Q: The target is a helix-turn-helix transcriptional regulator from Sphingomonadaceae, and the binder is an antibody Fv.

Target: MIISQLLDAQPHLTTRECEILECVALGMSAKEIARHVSLAPRTVERYIENMRLKMHARNSAHMVACGVFYGVIHVPS

Starting design: VH: QVQLVQSGAEVKKPGASVKVSCKAFGYTFTSYNIHWVRQAPGQGLEWVGRINPLVGVTKYAQKFQGRVTMTRDTSISTAYMELSRLRSDDTAVYYCARGDFFSGGSNLAVWGQGTMVTVSS VL: DIQMTQSPSSVSASVGDRVTIACRASQDVDYYVNWYQQRPGKAPQLLIYAANKLQSGVPSRFSGSGSGTDFTLTINSLQPEDFATYYCQQVSSLPLTFGGGTKLEIK

The predicted pose of the binder on its target:
Amino acid sequence: MIISQLLDAQPHLTTRECEILECVALGMSAKEIARHVSLAPRTVERYIENMRLKMHARNSAHMVACGVFYGVIHVPS
Amino acid sequence: QVQLVQSGAEVKKPGASVKVSCKAFGYTFTSYNIHWVRQAPGQGLEWVGRINPLVGVTKYAQKFQGRVTMTRDTSISTAYMELSRLRSDDTAVYYCARGDFFSGGSNLAVWGQGTMVTVSS
Amino acid sequence: DIQMTQSPSSVSASVGDRVTIACRASQDVDYYVNWYQQRPGKAPQLLIYAANKLQSGVPSRFSGSGSGTDFTLTINSLQPEDFATYYCQQVSSLPLTFGGGTKLEIK
């Protein structure tokens, strides 16, 4: 089973999900993200875990890599 | 300075294709989405689609699916939009715009000057 | 597709007036609404993003409010350069969609 085959069936991310993923890619903590998107830190943690599961990612680093690979987020240079 | 510079005006006949270019200056081209938005004379704004220049992945509005192709050449920091099987209601100014962080790269903070495309028989 | 309905379609006002422009989304878009100003013959310029955040370089007389489906752009103490067309845009889901525009004219 190749990651690319799983990712072909991946559901679309909402703008809220993309924005939280952008923040993760910038190295922001859940507390920092919560302040940025006006959510509770526990809610942000729940978003991150749900996205990881939706994207079939093993951890946050893998999730970010998938997001960049599919072009749903950028990482600033 | 950050700017987007587009190719010049085009006049086309129905059934032809047009390819508009958008050259980026003053920033890392592959770090931001490029969106395309059009505006018919005297009308509002209509989103056509976007490209992620790093990986080349595109998203198009359903209305244009099958007629539009967005590409880029990273070696010259240039995005392209090609619209085929033109008809008179494709007459519009076509803008490229850079999608800034955040909001999934959809905050259109930097715009090109626009390219007028006129489709007439 | 999410439809964005702007009202009014045009407004006549005088320098110094306060103007309010409304935008309604056909479904919940959270805070993911932007506002743009377009002067005649020019490309649009981003004024407000995330419903209420002022873009860098935009004067503080511009403000945005709302969440969910109902959004407002407010211009306090109109200046001569503010006579332009204003567009809201949802960026919550693809395709990105704009309101029909509000033309702000000098009275």

How does this design sit on the target?

A: All structures and outcomes here are computed, not measured. Numbering runs sequentially along each chain. Heavy CDR1 and CDR2 meet the target's C-terminal tail around Gly71, His74 and Ser77, while heavy CDR3 lies against target Glu19, Glu22 and Leu26. The light chain covers target Thr15, Arg16 and Glu19.

Q: What happens with glutamine in place of heavy Leu54?

A: The leucine only grazes target Val68. Predicted affinity is about unchanged, so leucine stays. Glutamine brushes target Val68 and His74, and heavy CDR1 trades some hydrogen bonds to His74 for packing, with no evident net benefit.

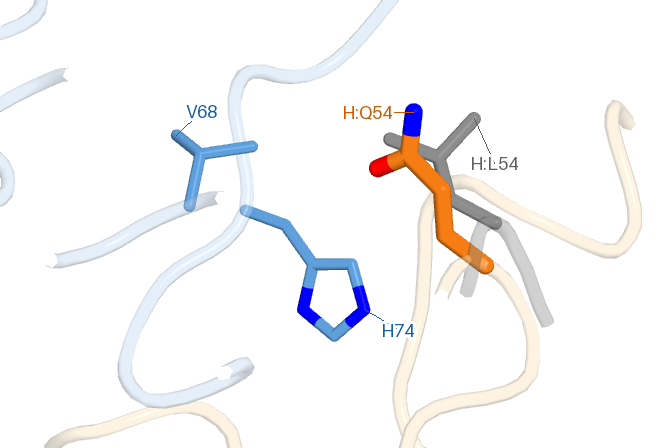
Glutamine in place of heavy Leu54 near target Val68 and His74, with the old side chain gray, the new one orange and target residues blue. Here and below, any dashes link polar atoms that lie close in one sampled model; a bond that most other predictions lack is treated as absent in the text.

Q: And histidine in place of heavy Tyr32?

A: This tyrosine makes only glancing contact with target His74. The substitution is predicted to boost binding and is carried forward. Histidine touches His74 just as lightly, so the contacts don't explain the gain.

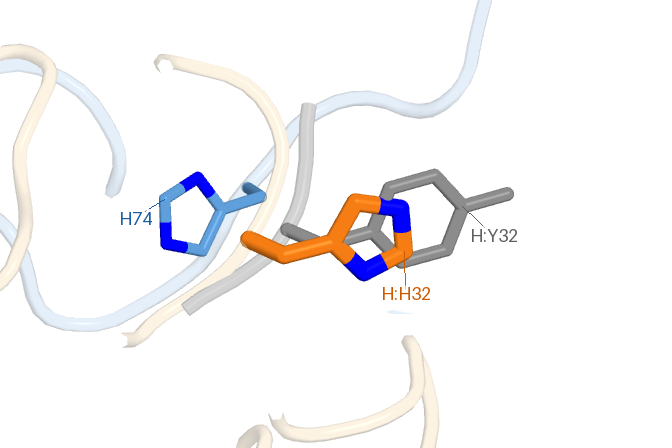
Histidine in place of heavy Tyr32, beside target His74.

Q: What about arginine in place of heavy Ser106?

A: The serine, in CDR3, has no lasting contact with the target. The modelled interaction gets stronger, making this the best design so far. Arginine hydrogen-bonds to target Thr15 and the backbone of Leu13, and rests against Thr15. Its length probably bridges a gap that serine cannot. Elsewhere, heavy Val57 and Ser103 settle against target Tyr70 and Glu19 respectively, while some bonds to target His74 disappear.

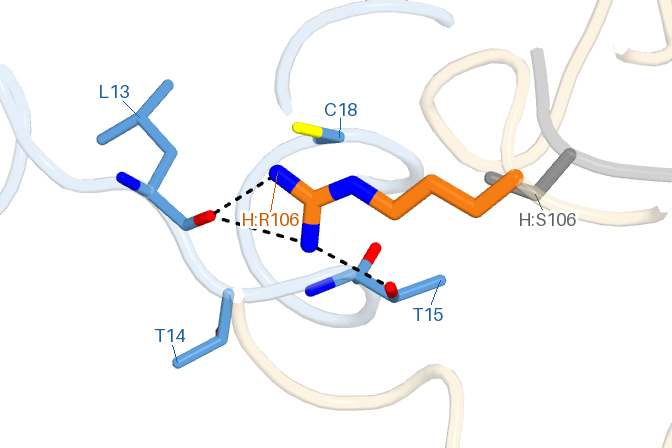
Arginine in place of heavy Ser106, with target Leu13, Thr14, Thr15 and Cys18.

Q: How does a variant fare with glycine in place of heavy Asp100, arginine in place of heavy Asn107 and asparagine in place of light Tyr31?

A: Heavy Asp100 skims target His74, heavy Asn107 has no regular partner, and light Tyr31 leans on target Arg16. The combination is strongly disfavored by the calculation and is dropped. No reliable bound arrangement emerges, and no single substitution can be blamed.

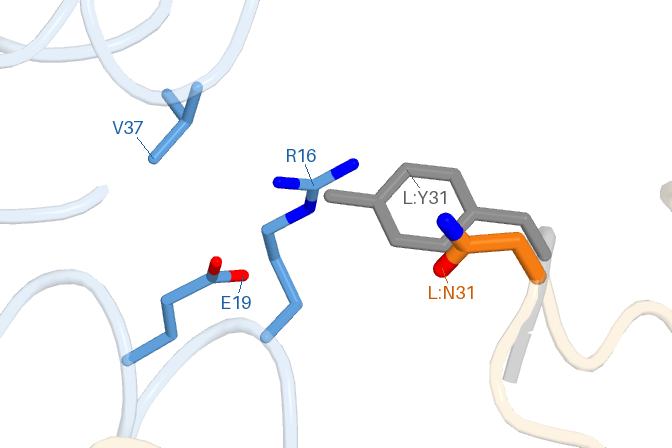
Asparagine in place of light Tyr31, with target Arg16, Glu19 and Val37.

Q: What of lysine in place of heavy Arg50, leucine in place of heavy Arg106 and asparagine in place of light Ser92?

A: Heavy Arg50 just reaches target Gly71, heavy Arg106 bonds to target Leu13 and Thr15, and light Ser92 holds Thr15 through its backbone. Predicted affinity decreases sharply, so none is kept. The binder's placement becomes uncertain. Leucine cannot make the hydrogen bonds of Arg106, which may contribute, but that effect isn't isolated.

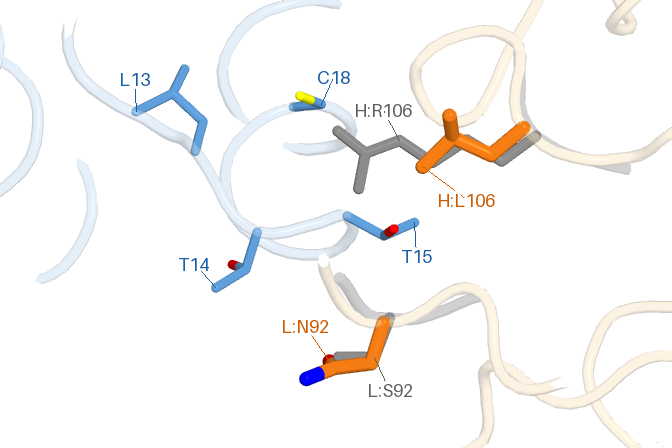
Asparagine in place of light Ser92 and leucine in place of heavy Arg106, with target Leu13, Thr14, Thr15 and Cys18.

Q: And asparagine in place of heavy Gly104?

A: The glycine's backbone hydrogen-bonds to target Glu22. This substitution is predicted to diminish binding greatly, and glycine stays. There is no dependable structure to inspect, but a side chain may crowd the target's helix or distort the CDR3 loop.

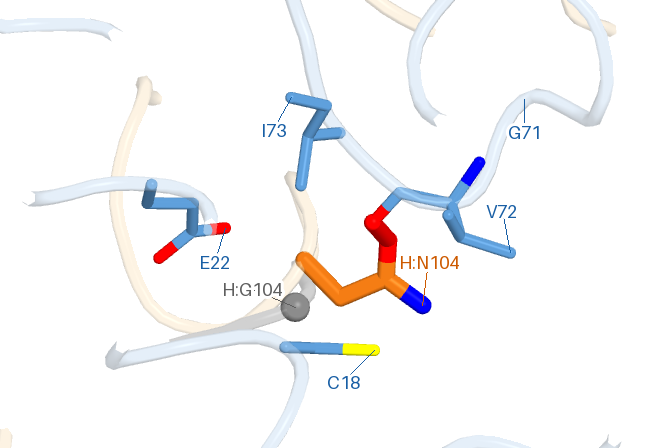
Asparagine in place of heavy Gly104, near target Cys18, Glu22 and Val72.

Q: What comes of tyrosine in place of heavy Asn52, lysine in place of light Tyr31 and aspartate in place of light Ser92?

A: Heavy Asn52 touches target Gly71 and bonds to its backbone, light Tyr31 lies against target Arg16, and the light Ser92 backbone bonds to target Thr15. Predicted affinity increases, and all three enter the best design so far.

Tyrosine spreads across target Val68, Gly71 and His74 and bonds to the backbone of Val75, a plausible fit for a broad ring tipped with a hydroxyl. Aspartate keeps the backbone bonds, touches target Thr14 and adds a side-chain bond to the Thr15 backbone. Lysine puts a positive charge near the likewise positive Arg16. The credit belongs to the set as a whole.

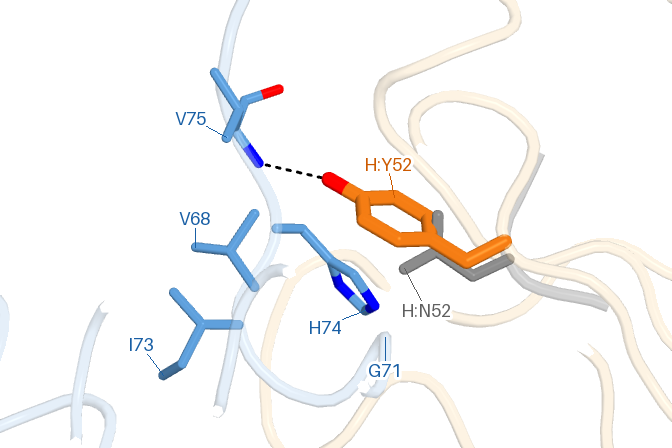
Tyrosine in place of heavy Asn52, with target Val68, Gly71, His74 and Val75.

Q: How about leucine in place of heavy Gly104?

A: Glycine still offers its backbone to target Glu22. The modelled interaction gets much weaker, and leucine is rejected. The complex cannot be placed reliably. Since polar and nonpolar replacements both fare badly, space or backbone shape seems more important than polarity.

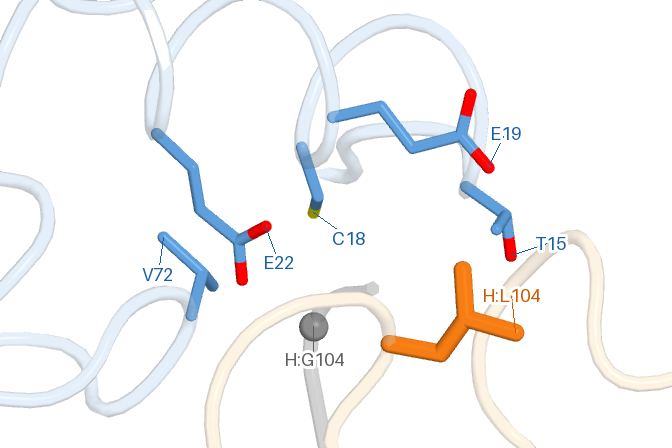
Leucine in place of heavy Gly104, near target Cys18, Glu19 and Glu22.

Q: And lysine in place of light Tyr32?

A: This tyrosine nestles against target Thr15, Arg16 and Glu19, hydrogen-bonding to the latter two. Lysine is heavily disfavored by the calculation, so tyrosine remains. The new contacts are too uncertain to read, but a flexible, charged chain probably cannot replace the ring's broad surface.

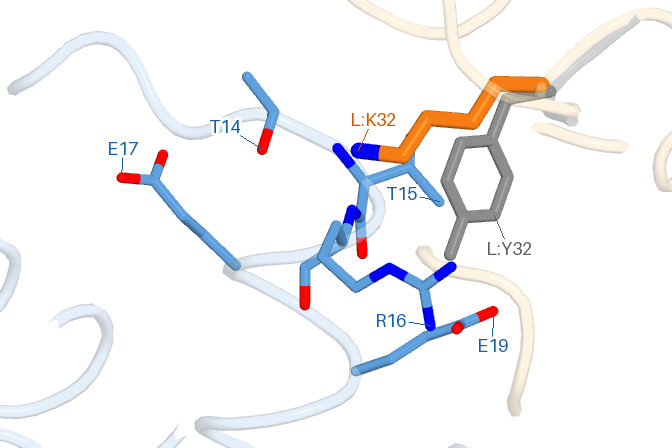
Lysine in place of light Tyr32, overlaid on the earlier design's pose, with target Thr15, Arg16 and Glu19.

Q: What does serine in place of light Lys31 do?

A: The lysine sits close to target Arg16, which shares its charge. Predicted binding holds about level, and lysine stays. Serine has no persistent target contact, so any repulsion it relieves seems small.

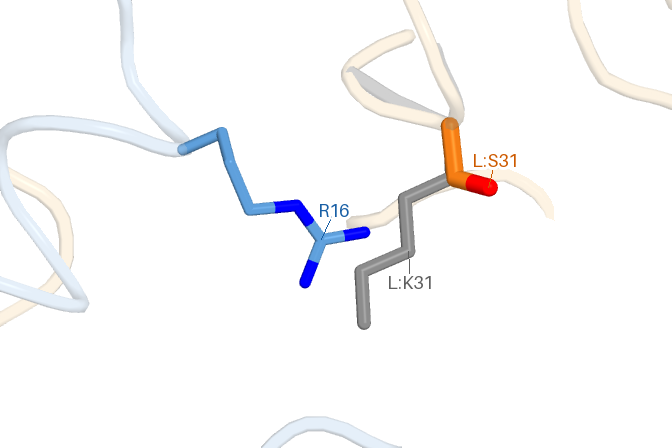
Serine in place of light Lys31, with target Arg16.

Q: And arginine in place of heavy Tyr52?

A: The tyrosine covers target Val68, Gly71 and His74 and bonds to the Val75 backbone. Predicted affinity decreases steeply, so tyrosine is retained. Arginine instead touches target Gly71 and Val72 and bonds to the Gly71 backbone, while heavy Asn33 and Arg50 lose their bonds to the target's backbone. The ring probably both fits this patch better and leaves its neighbors better placed.

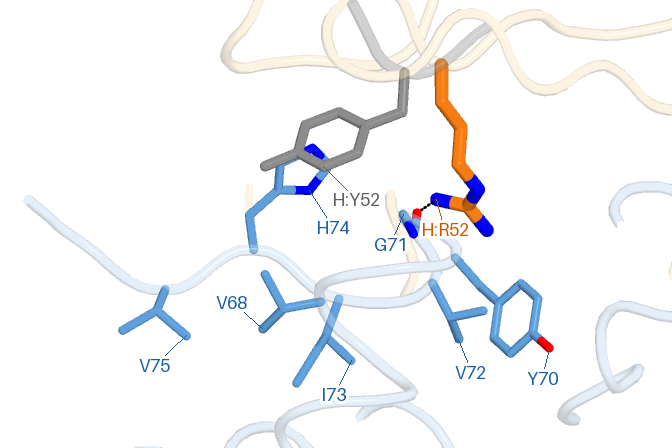
Arginine in place of heavy Tyr52, with target Val68, Gly71, Val72, His74 and Val75.

Q: What about asparagine in place of heavy Thr28?

A: Threonine rests against Ser77, the target's terminal residue. The calculation shows no clear preference, and threonine stays. Asparagine makes the same contact, suggesting that either small polar residue serves.

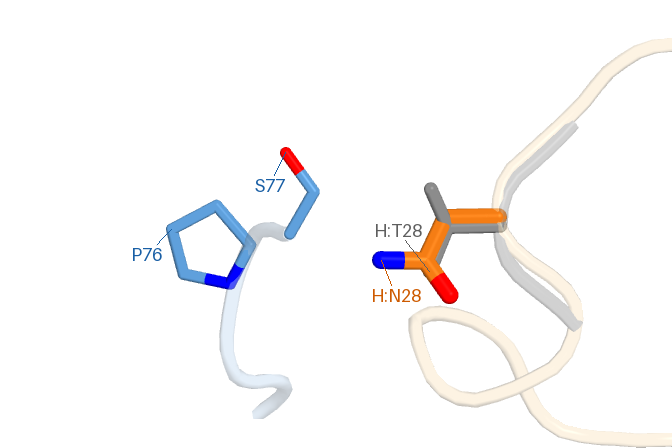
Asparagine in place of heavy Thr28, beside target Pro76 and Ser77.

Q: And histidine in place of heavy Gly104?

A: The glycine's contact is again its backbone bond to target Glu22. Histidine is predicted to diminish binding greatly and is discarded. It presses against target Cys18, Glu19 and Glu22 and bonds to the Glu19 backbone, but the Glu22 bond is gone. Heavy Asn33 and Tyr52 also lose bonds to target His74 and Val75 respectively, so the bulk may shift the binder's grip on the tail.

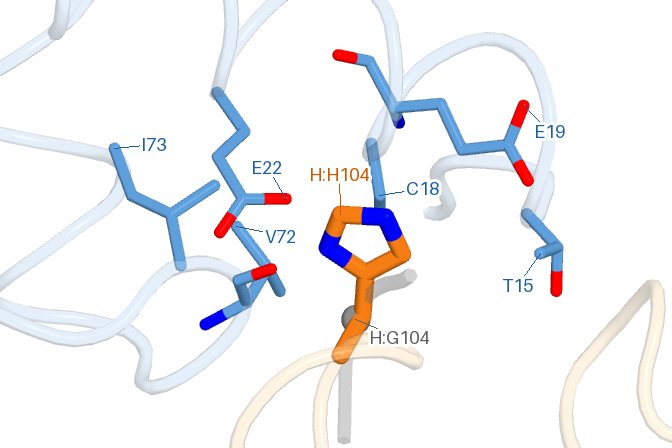
Histidine in place of heavy Gly104, with target Cys18, Glu19 and Glu22.

Q: How does asparagine in place of heavy Thr58 fare?

A: The threonine bonds to target Gln10 through its backbone. The modelled interaction is essentially the same, so threonine is kept. Asparagine preserves that bond, as expected for a contact that doesn't use the side chain.

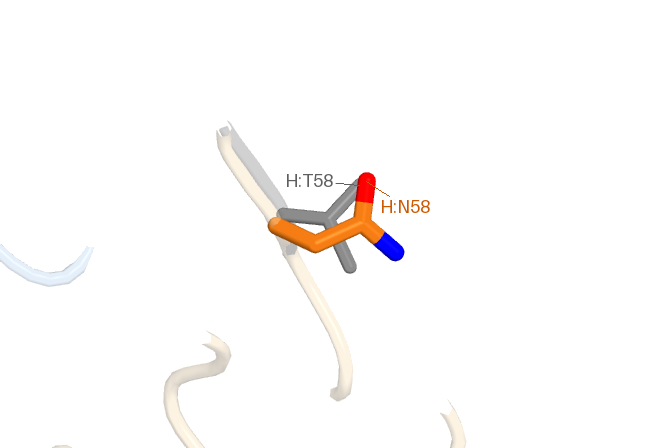
Asparagine in place of heavy Thr58, with no target residue close enough to be drawn.

Q: And histidine in place of light Asp30?

A: Aspartate forms a salt bridge with target Arg16. The modelled interaction gets weaker, and aspartate stays. Histidine finds no stable partner, and light Asp92 loses its contact with target Thr14 and its side-chain bond to Thr15. Losing the negative charge is the likely cause.

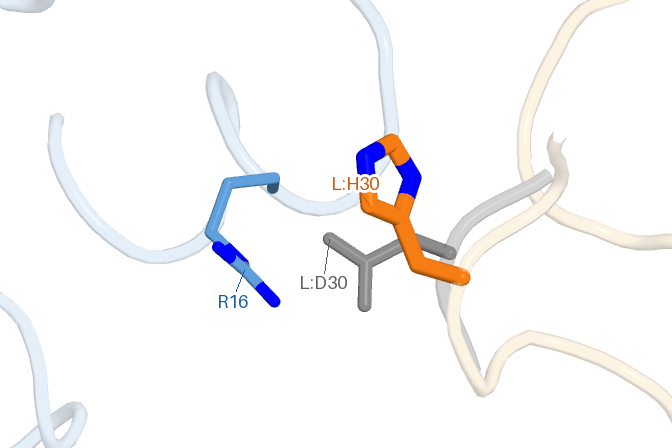
Histidine in place of light Asp30, with target Arg16.

Q: Which design ranks highest overall?

A: It is the one carrying heavy His32, Tyr52 and Arg106 with light Lys31 and Asp92. Its predicted binding is far better than the starting design's, and its interface is modelled with confidence.

Final design: VH: QVQLVQSGAEVKKPGASVKVSCKAFGYTFTSHNIHWVRQAPGQGLEWVGRIYPLVGVTKYAQKFQGRVTMTRDTSISTAYMELSRLRSDDTAVYYCARGDFFSGGRNLAVWGQGTMVTVSS VL: DIQMTQSPSSVSASVGDRVTIACRASQDVDKYVNWYQQRPGKAPQLLIYAANKLQSGVPSRFSGSGSGTDFTLTINSLQPEDFATYYCQQVDSLPLTFGGGTKLEIK

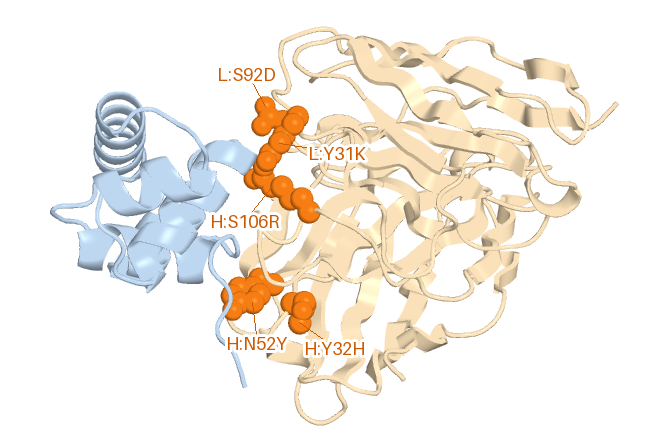
The final complex, with the target pale blue, the binder pale orange and side chains that differ from the start as orange spheres.

Q: What does this target want from a binder?

A: Around target Thr15 to Glu22, the predictions favor a long hydrogen-bond donor like arginine at heavy 106, tyrosine at light 32, and a negative charge at light 30 facing target Arg16. At the target's tail they favor tyrosine at heavy 52 and, for unclear reasons, histidine at heavy 32. Light Asp92 adds contacts, though its own contribution is unresolved. Heavy 28, 54 and 58 and light 31 tolerate the single substitutions tried.

The predictions argue against a long, positive side chain at heavy 52 or light 32, and against replacing heavy Gly104, where the target's helix appears to suit a bare backbone bonded to Glu22.